The target was an HTH arsR-type domain-containing protein from unclassified Candidatus Bathyarchaeota.

Target sequence: MSARSKILSVIEAKPSSAKEISGETGLNYSSVLHHLKLLEHEGIVARKGGRPYVWFTTGAGQLRLEQLIKESPH

Starting minibinder sequence: MSIEAYLTVLVLAIMEGDEEGFEEVLLEVATTKKAIENFFKKHKRALEAIARYEVAKPYRGSGLSEEELEKIAERVMERVEEMFKEVAEKQ

Modelled complex:
């Protein structure tokens, strides 16, 4: 199971901090934050709060779909 | 992971308030006092730019001026620099 899939699996079950995701997936902290930033850029996850941020899924592909259809309303 | 990715993650760890995570990430790229100090010197300007970029995100729409956002970014960078020193001294 890929790092990306492990992280998404945790967040889908419960919005979580990067530290919590690292603990639940066994991935090192740097890898977790790196993938979260990539997923955020893709529009698949978002963060809220701070100290710590809580990461959550935006729904499969909704932000990515909105990026692809910028030329039209959704 | 690219160097730019590591720099971003280091800033994010500080903004997360996770000093333990910061140390863990830093030790992945630099493990001696000298290496840690040199890494900071080499990348300080990039860290500053990343801090300004990442600070702007949570305060978007807050009504804060550019000056106020810059002060917050400066505080983040002060903490980043302190943590580099703390981790370096432990090695």
């Amino acid at each position: 199971m890929s790092a990306r899939s492990k992280i998404l699996s945790v967040i889908e079950a419960k919005p979580s901090s990067a530290k919590e995701i690292s603990g639940e997936t066994g991935l090192n902290y740097s890898s977790v934050l790196h993938h979260l930033k990539l997923l955020e850029h893709e529009g698949i996850v978002a963060r809220k709060g701070g100290r710590p941020y809580v990461w959550f899924t935006t729904g499969a592909g909704q932000l990515r779909l909105e990026q692809l259809i910028k030329e039209s309303p959704h | 992971m690219s160097i730019e990715a590591y720099l971003t993650v280091l800033v994010l760890a500080i903004m997360e308030g996770d000093e333990e995570g910061f140390e863990e990430v830093l030790l992945e790229v630099a493990t001696t006092k000298k290496a840690i100090e040199n890494f900071f010197k080499k990348h300080k300007r990039a860290l500053e730019a990343i801090a300004r970029y990442e600070v702007a995100k949570p305060y978007r729409g807050s009504g804060l001026s550019e000056e106020e956002l810059e002060k917050i970014a400066e505080r983040v960078m002060e903490r980043v620099e302190e943590m580099f020193k703390e981790v370096a001294e432990k090695q």

All structures and binding effects described here were predicted by computation rather than measured.

## Design 1: E16Y and E54K

Introducing E16Y and E54K into the starting binder greatly reduced predicted binding. Binder E16, in helix 1, had hydrogen-bonded to target W55 and the Y53 backbone, while binder E54, in helix 3, had formed salt bridges with target K37 and R47. The variant had no reliable binding mode. Lost hydrogen bonds and repulsion of the new lysine were both plausible causes.

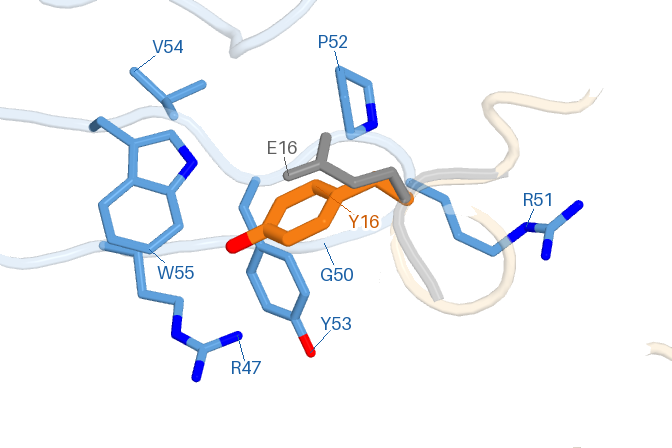
E16Y overlaid on the earlier pose, with the old side chain gray, the new one orange and target residues, including R47, Y53 and W55, blue. Dashes in these pictures mark polar contacts in a single prediction; the text counts only contacts that most of the models share.

## Design 2: A13F and V25Y

The A13F and V25Y pair ranked far lower than the incumbent, still the starting design. Binder A13 in helix 1 and V25 in helix 2 had both rested against target Y29, with V25 also meeting target S30. Neither replacement could be placed with confidence. Two added aromatic rings may have overcrowded a surface that accommodated small side chains.

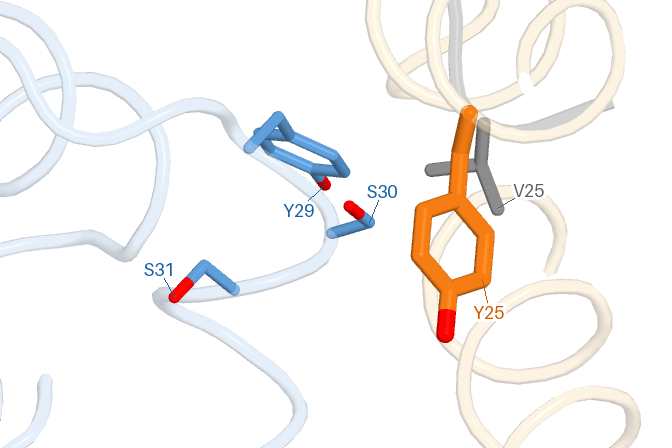
V25Y superimposed on the earlier pose beside target Y29, S30 and S31.

## Design 3: D18E and G21I

Together, D18E and G21I were predicted to diminish binding sharply. Binder loop residue D18 had paired with target K19 and hydrogen-bonded to target Y29, which binder G21 in helix 2 only grazed. The variant's pose was uncertain. Since charge was preserved, the longer acid, the bulk of isoleucine or the loss of glycine's backbone freedom could have been responsible.

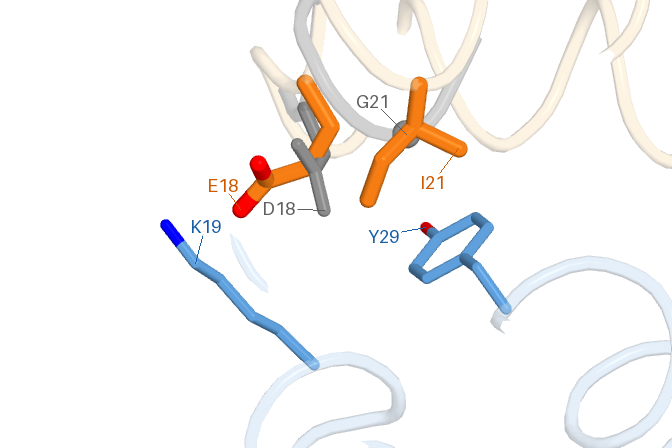
D18E and G21I with target K19 and Y29.

## Design 4: P58T

The single mutation P58T ranked far below the incumbent. Binder P58 lay in a loop and only brushed target Y53, yet the threonine variant yielded no dependable complex. That marginal contact did not explain so large an effect, although proline's restricted backbone may have helped shape the loop.

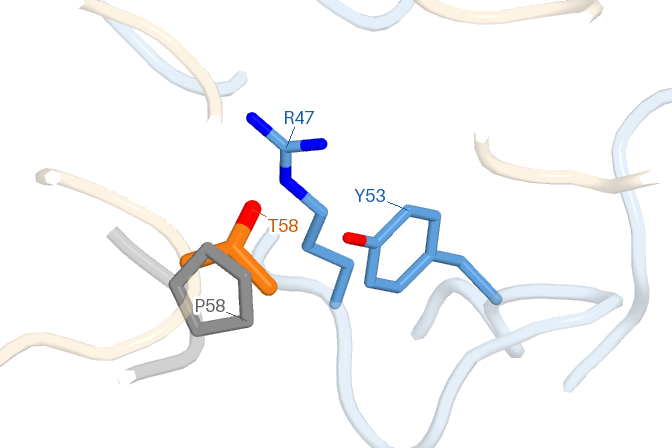
P58T overlaid on the earlier pose near target R47 and Y53.

## Design 5: A13L and E54R

With A13L and E54R, predicted binding was much reduced. Binder A13 had sat against target Y29, and binder E54 had complemented the positive charges of target K37 and R47; the new contacts could not be assigned. Enlarging position 13 and reversing the charge at 54 had now each appeared in two unfavorable pairs, though neither had been isolated.

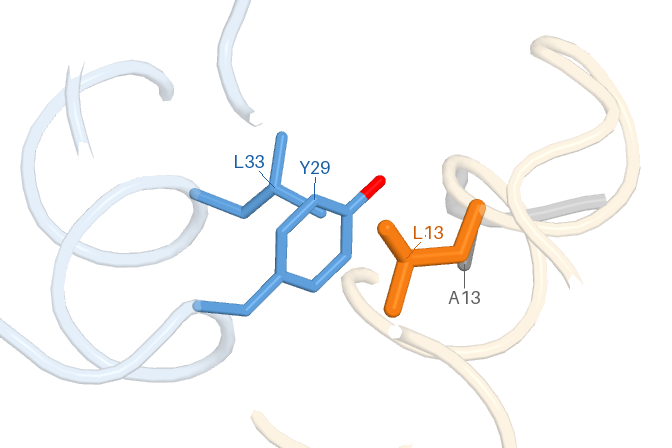
A13L superimposed on the earlier pose with target Y29 and L33.

## Design 6: E16A

On its own, E16A reduced predicted binding. Alanine removed the carboxylate that had hydrogen-bonded to target W55 and the Y53 backbone, along with most of the side chain lying against Y53. No well-defined pose remained, suggesting that the glutamate helped anchor binder helix 1 to the target's strand region.

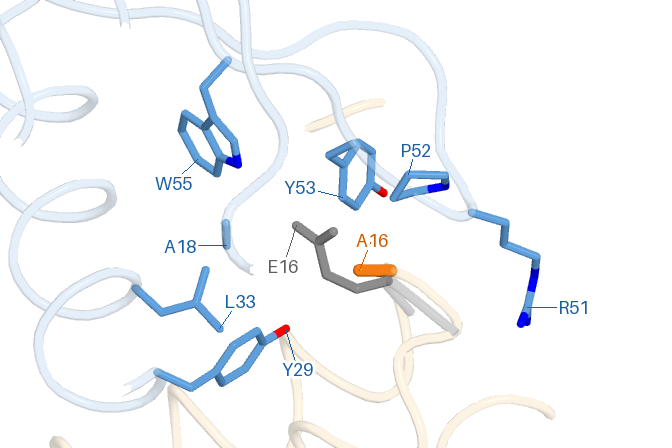
E16A among target residues including Y29, P52, Y53 and W55.

## Design 7: M15K and E20D

Combining M15K with E20D gave a much lower-ranking design. Binder M15 in helix 1 had leaned on target Y53, and binder E20 in helix 2 had made a salt bridge with target K19. The variant could not be positioned reliably. Lysine may have suited the aromatic surface less well than methionine, or aspartate may have been too short to reach its partner.

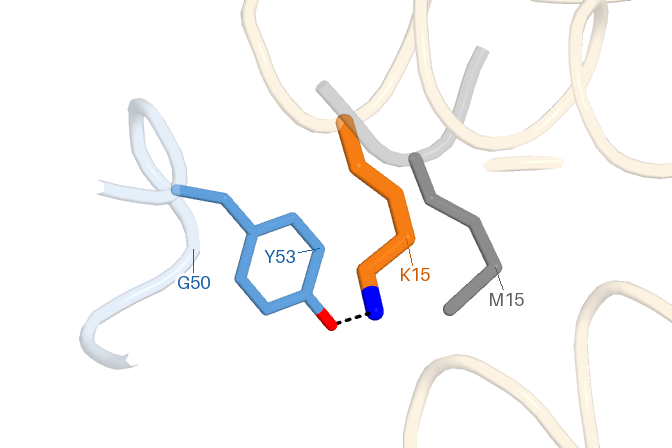
M15K beside target G50 and Y53.

## Design 8: K57V

K57V was predicted to boost binding greatly, and this design became the incumbent. Binder K57, in helix 3, had formed a salt bridge with target E40 but also lay close to the like charges of target K37 and R47. Valine made only glancing contact with all three, while binder E54 gained packing against target K37. Relief of repulsion probably outweighed the lost salt bridge, illustrating why an ion pair should be judged together with its charged neighbors.

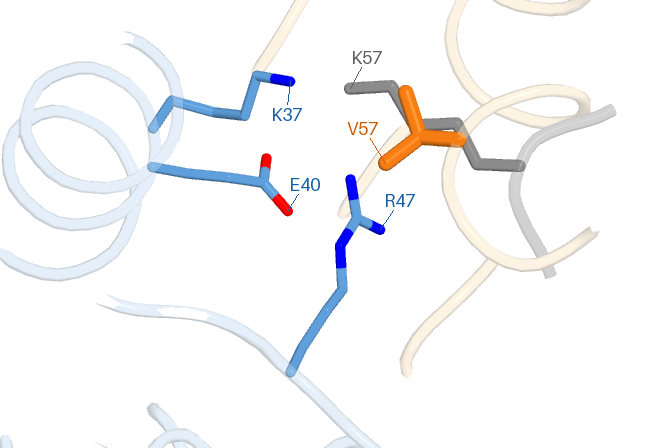
K57V with target K37, E40 and R47.

## Design 9: L12G and E28W

Added to the K57V incumbent, L12G and E28W strongly reduced predicted binding. Binder L12 in helix 1 had nestled against target L33 and K37, and binder E28 in helix 2 had hydrogen-bonded to target S30. No trustworthy pose emerged. Glycine removed a hydrophobic side chain and may have weakened the helix, while tryptophan put a large ring at a polar contact; either could have accounted for the loss.

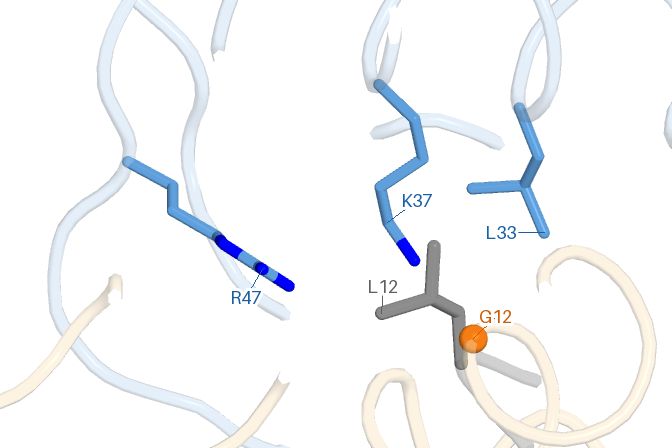
L12G facing target L33, K37 and R47.

## Design 10: V9A

The V9A variant ranked far lower than the incumbent. Binder V9, in helix 1, had fitted against S30, L33 and H34 on a target helix, and with alanine the binding mode became uncertain. Because alanine generally favors helices, lost nonpolar packing was a likelier explanation than lost helicity.

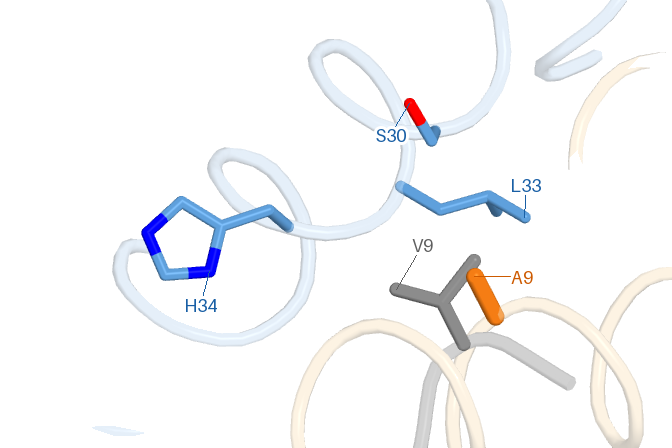
V9A opposite target S30, L33 and H34.

## Design 11: P58G

Predicted binding was reduced by P58G. In the incumbent, this binder loop proline lay against target Y53, whereas glycine kept no consistent contact with the target. Taken with P58T, the result suggested that proline contributed through its ring, its backbone constraint or both.

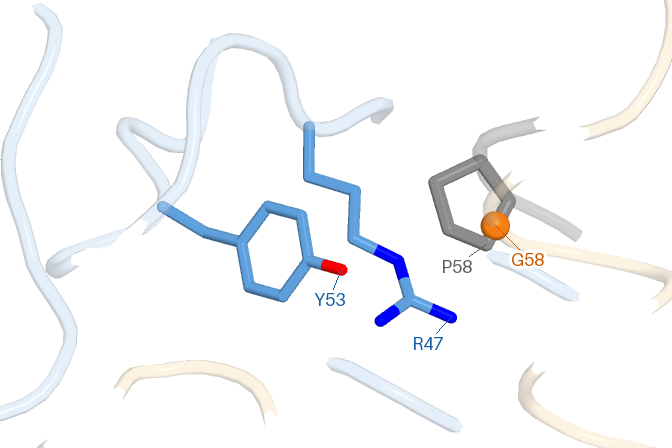
P58G near target R47 and Y53.

## Design 12: Y6R and E24Q

The design carrying Y6R and E24Q ranked lower. In binder helix 1, Y6 had skimmed target S30, but arginine found no lasting partner. In helix 2, E24 had lightly touched target N28 and Y29, and glutamine retained only the latter. Binder E28 gained a hydrogen bond to target N28, while binder E54 lost its packing against target K37. These mixed changes did not clearly explain the decline.

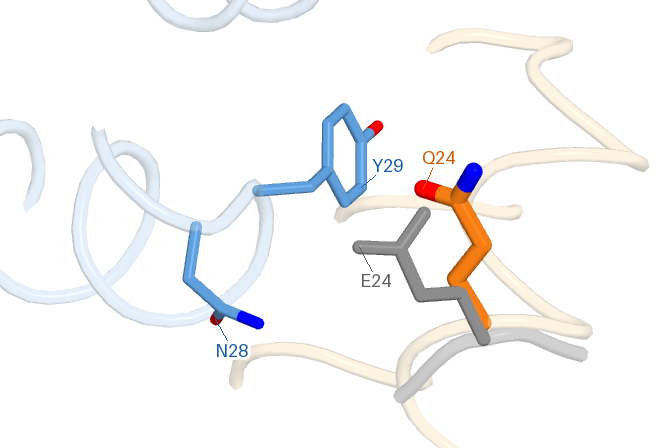
E24Q beside target N28 and Y29.

## Design 13: E16W

E16W was predicted to diminish binding. Tryptophan spread across target L33, K37, R47, Y53 and W55 without the glutamate's hydrogen bonds, and the binder shifted. Binder Y6, D18 and E20 gained interactions, but binder A13, M15 and E54 lost their packing against target Y29, Y53 and K37, respectively. The broader aromatic contact apparently did not compensate for the lost polar anchor and altered fit.

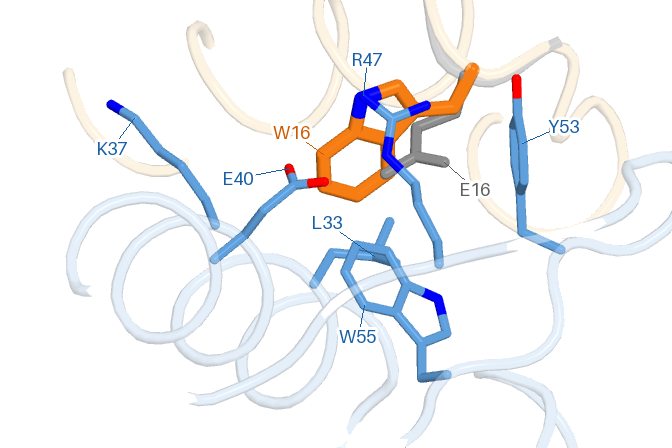
E16W with target L33, K37, R47, Y53 and W55, the old binder overlaid on the new pose.

## Design 14: Y6R and D18N

Pairing Y6R with D18N improved predicted binding, and both joined K57V in the new incumbent. Binder R6 again lacked a persistent target contact. In the preceding incumbent, binder D18 had simply rested on target Y29, without its starting salt bridge or hydrogen bond; asparagine kept that packing and hydrogen-bonded to Y29. Binder E16 gained a hydrogen bond to target Y29 and contact with P52 but lost its bond to W55. Binder V9 and E54 lost packing against target H34 and K37, respectively. Better hydrogen bonding around target Y29 may have helped, but neither mutation was tested alone.

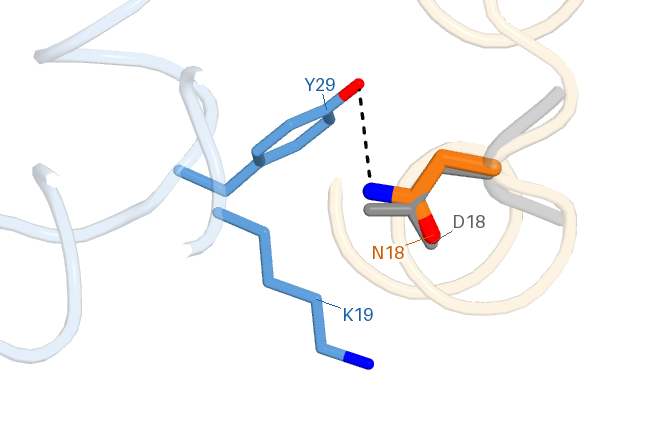
D18N with target K19 and Y29.

## Design 15: E16K and E24R

The combination of E16K and E24R ranked far beneath the new incumbent. Binder E16 had hydrogen-bonded to target Y29 and the Y53 backbone, whereas binder E24 had only grazed target N28 and Y29. The variant's placement was unresolved. Lysine cannot accept hydrogen bonds as a carboxylate does, which fitted the other losses at position 16, although E24R may also have contributed.

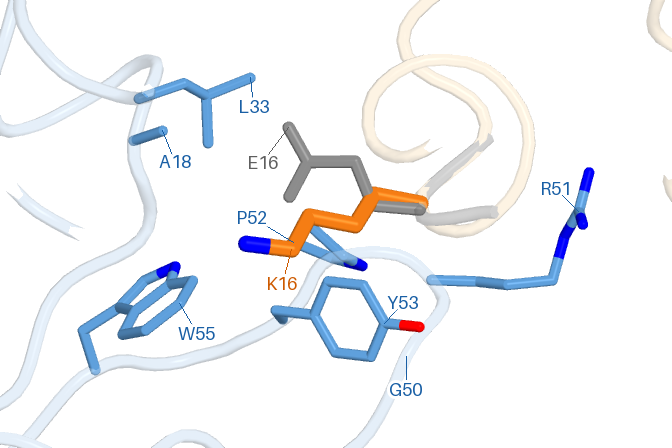
E16K overlaid on the earlier pose among target residues including P52, Y53 and W55.

## Design 16: E24L and V25T

With E24L and V25T in helix 2, the design ranked higher and became the incumbent. Binder L24 gave up the glutamate's faint contacts with target N28 and Y29, and binder T25 kept valine's packing against target S30 but not Y29. Binder V9 now reached target Y29, while binder N18 lost its hydrogen bond to that residue. The contacts offered no clear explanation, though leucine's helix preference or threonine's polarity beside a serine might have helped.

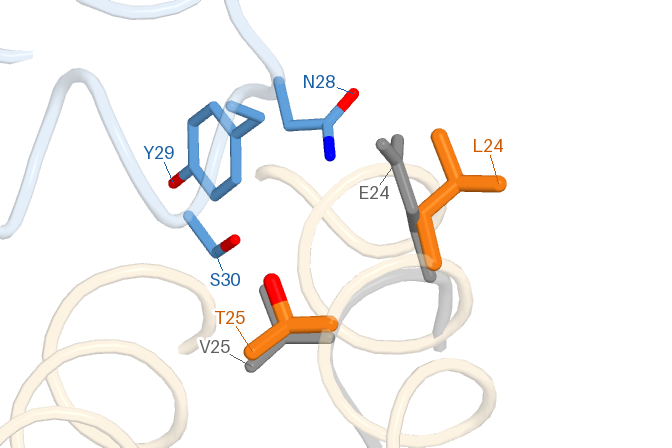
V25T and E24L near target N28, Y29 and S30.

## Design 17: A5R and L12M

A5R and L12M together greatly reduced predicted binding. In binder helix 1, A5 had sat against target H34, and L12 against target L33 and K37. No convincing arrangement was obtained for the variant. Arginine may have been too large for the alanine site, or flexible methionine may have fitted less snugly than branched leucine.

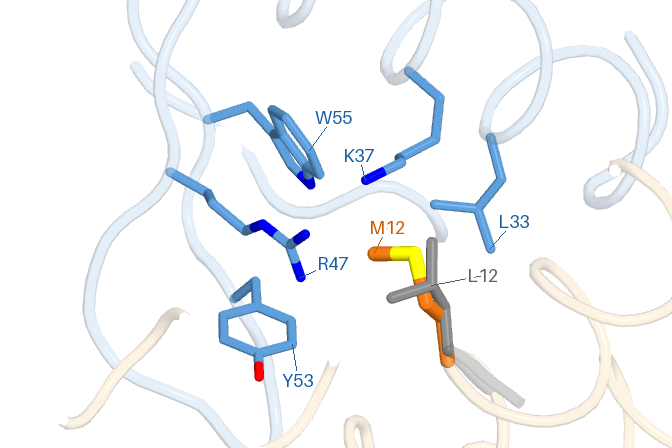
L12M with target L33, K37, R47, Y53 and W55.

## Final design and target preferences

Design 16 was the best overall and ranked far higher than the starting binder, with a confidently predicted interface. It carried Y6R, D18N, E24L, V25T and K57V.

Final sequence: MSIEARLTVLVLAIMEGNEEGFELTLLEVATTKKAIENFFKKHKRALEAIARYEVAVPYRGSGLSEEELEKIAERVMERVEEMFKEVAEKQ

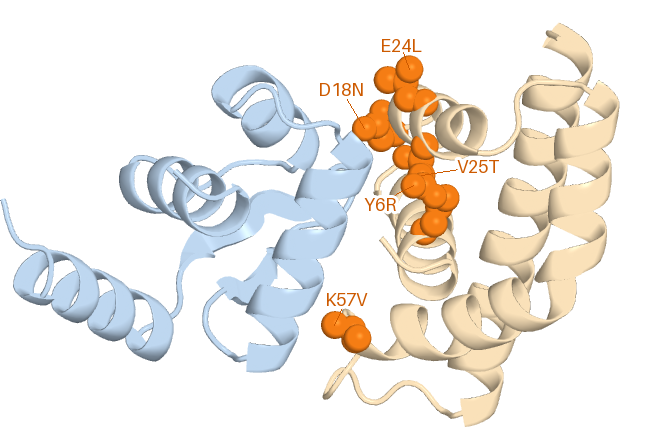
The final complex, with the target pale blue, the binder pale orange and side chains that differ from the start shown as orange spheres.

The predictions favored a compact, largely nonpolar face on binder helix 1, where A5, T8, V9, L12 and A13 covered the target helix bearing Y29, S30, L33, H34 and K37. Valine over alanine at position 9 had direct support, whereas the case for small residues at 5 and 13 and leucine at 12 rested on paired mutations. Binder M15 lay against target Y53, and binder E16 hydrogen-bonded to target Y29 and the Y53 backbone. Every design replacing that glutamate ranked lower.

Around this core, the favored design placed acids opposite the target's basic residues, with binder E20 at target K19 and binder E54 at target K37 and R47. Polar binder residues N18, T25 and E28 met target Y29 or S30. The clearest predicted gain came from neutral valine in place of lysine at binder position 57, and proline was preferred to threonine or glycine at 58.

The predictions argued against positive charge near target K37 and R47, against trimming the binder's central hydrophobic side chains and, less directly, against bulky residues crowding target Y29. Additional contact alone did not ensure better predicted binding, particularly when it came at the expense of the hydrogen bonds at binder position 16.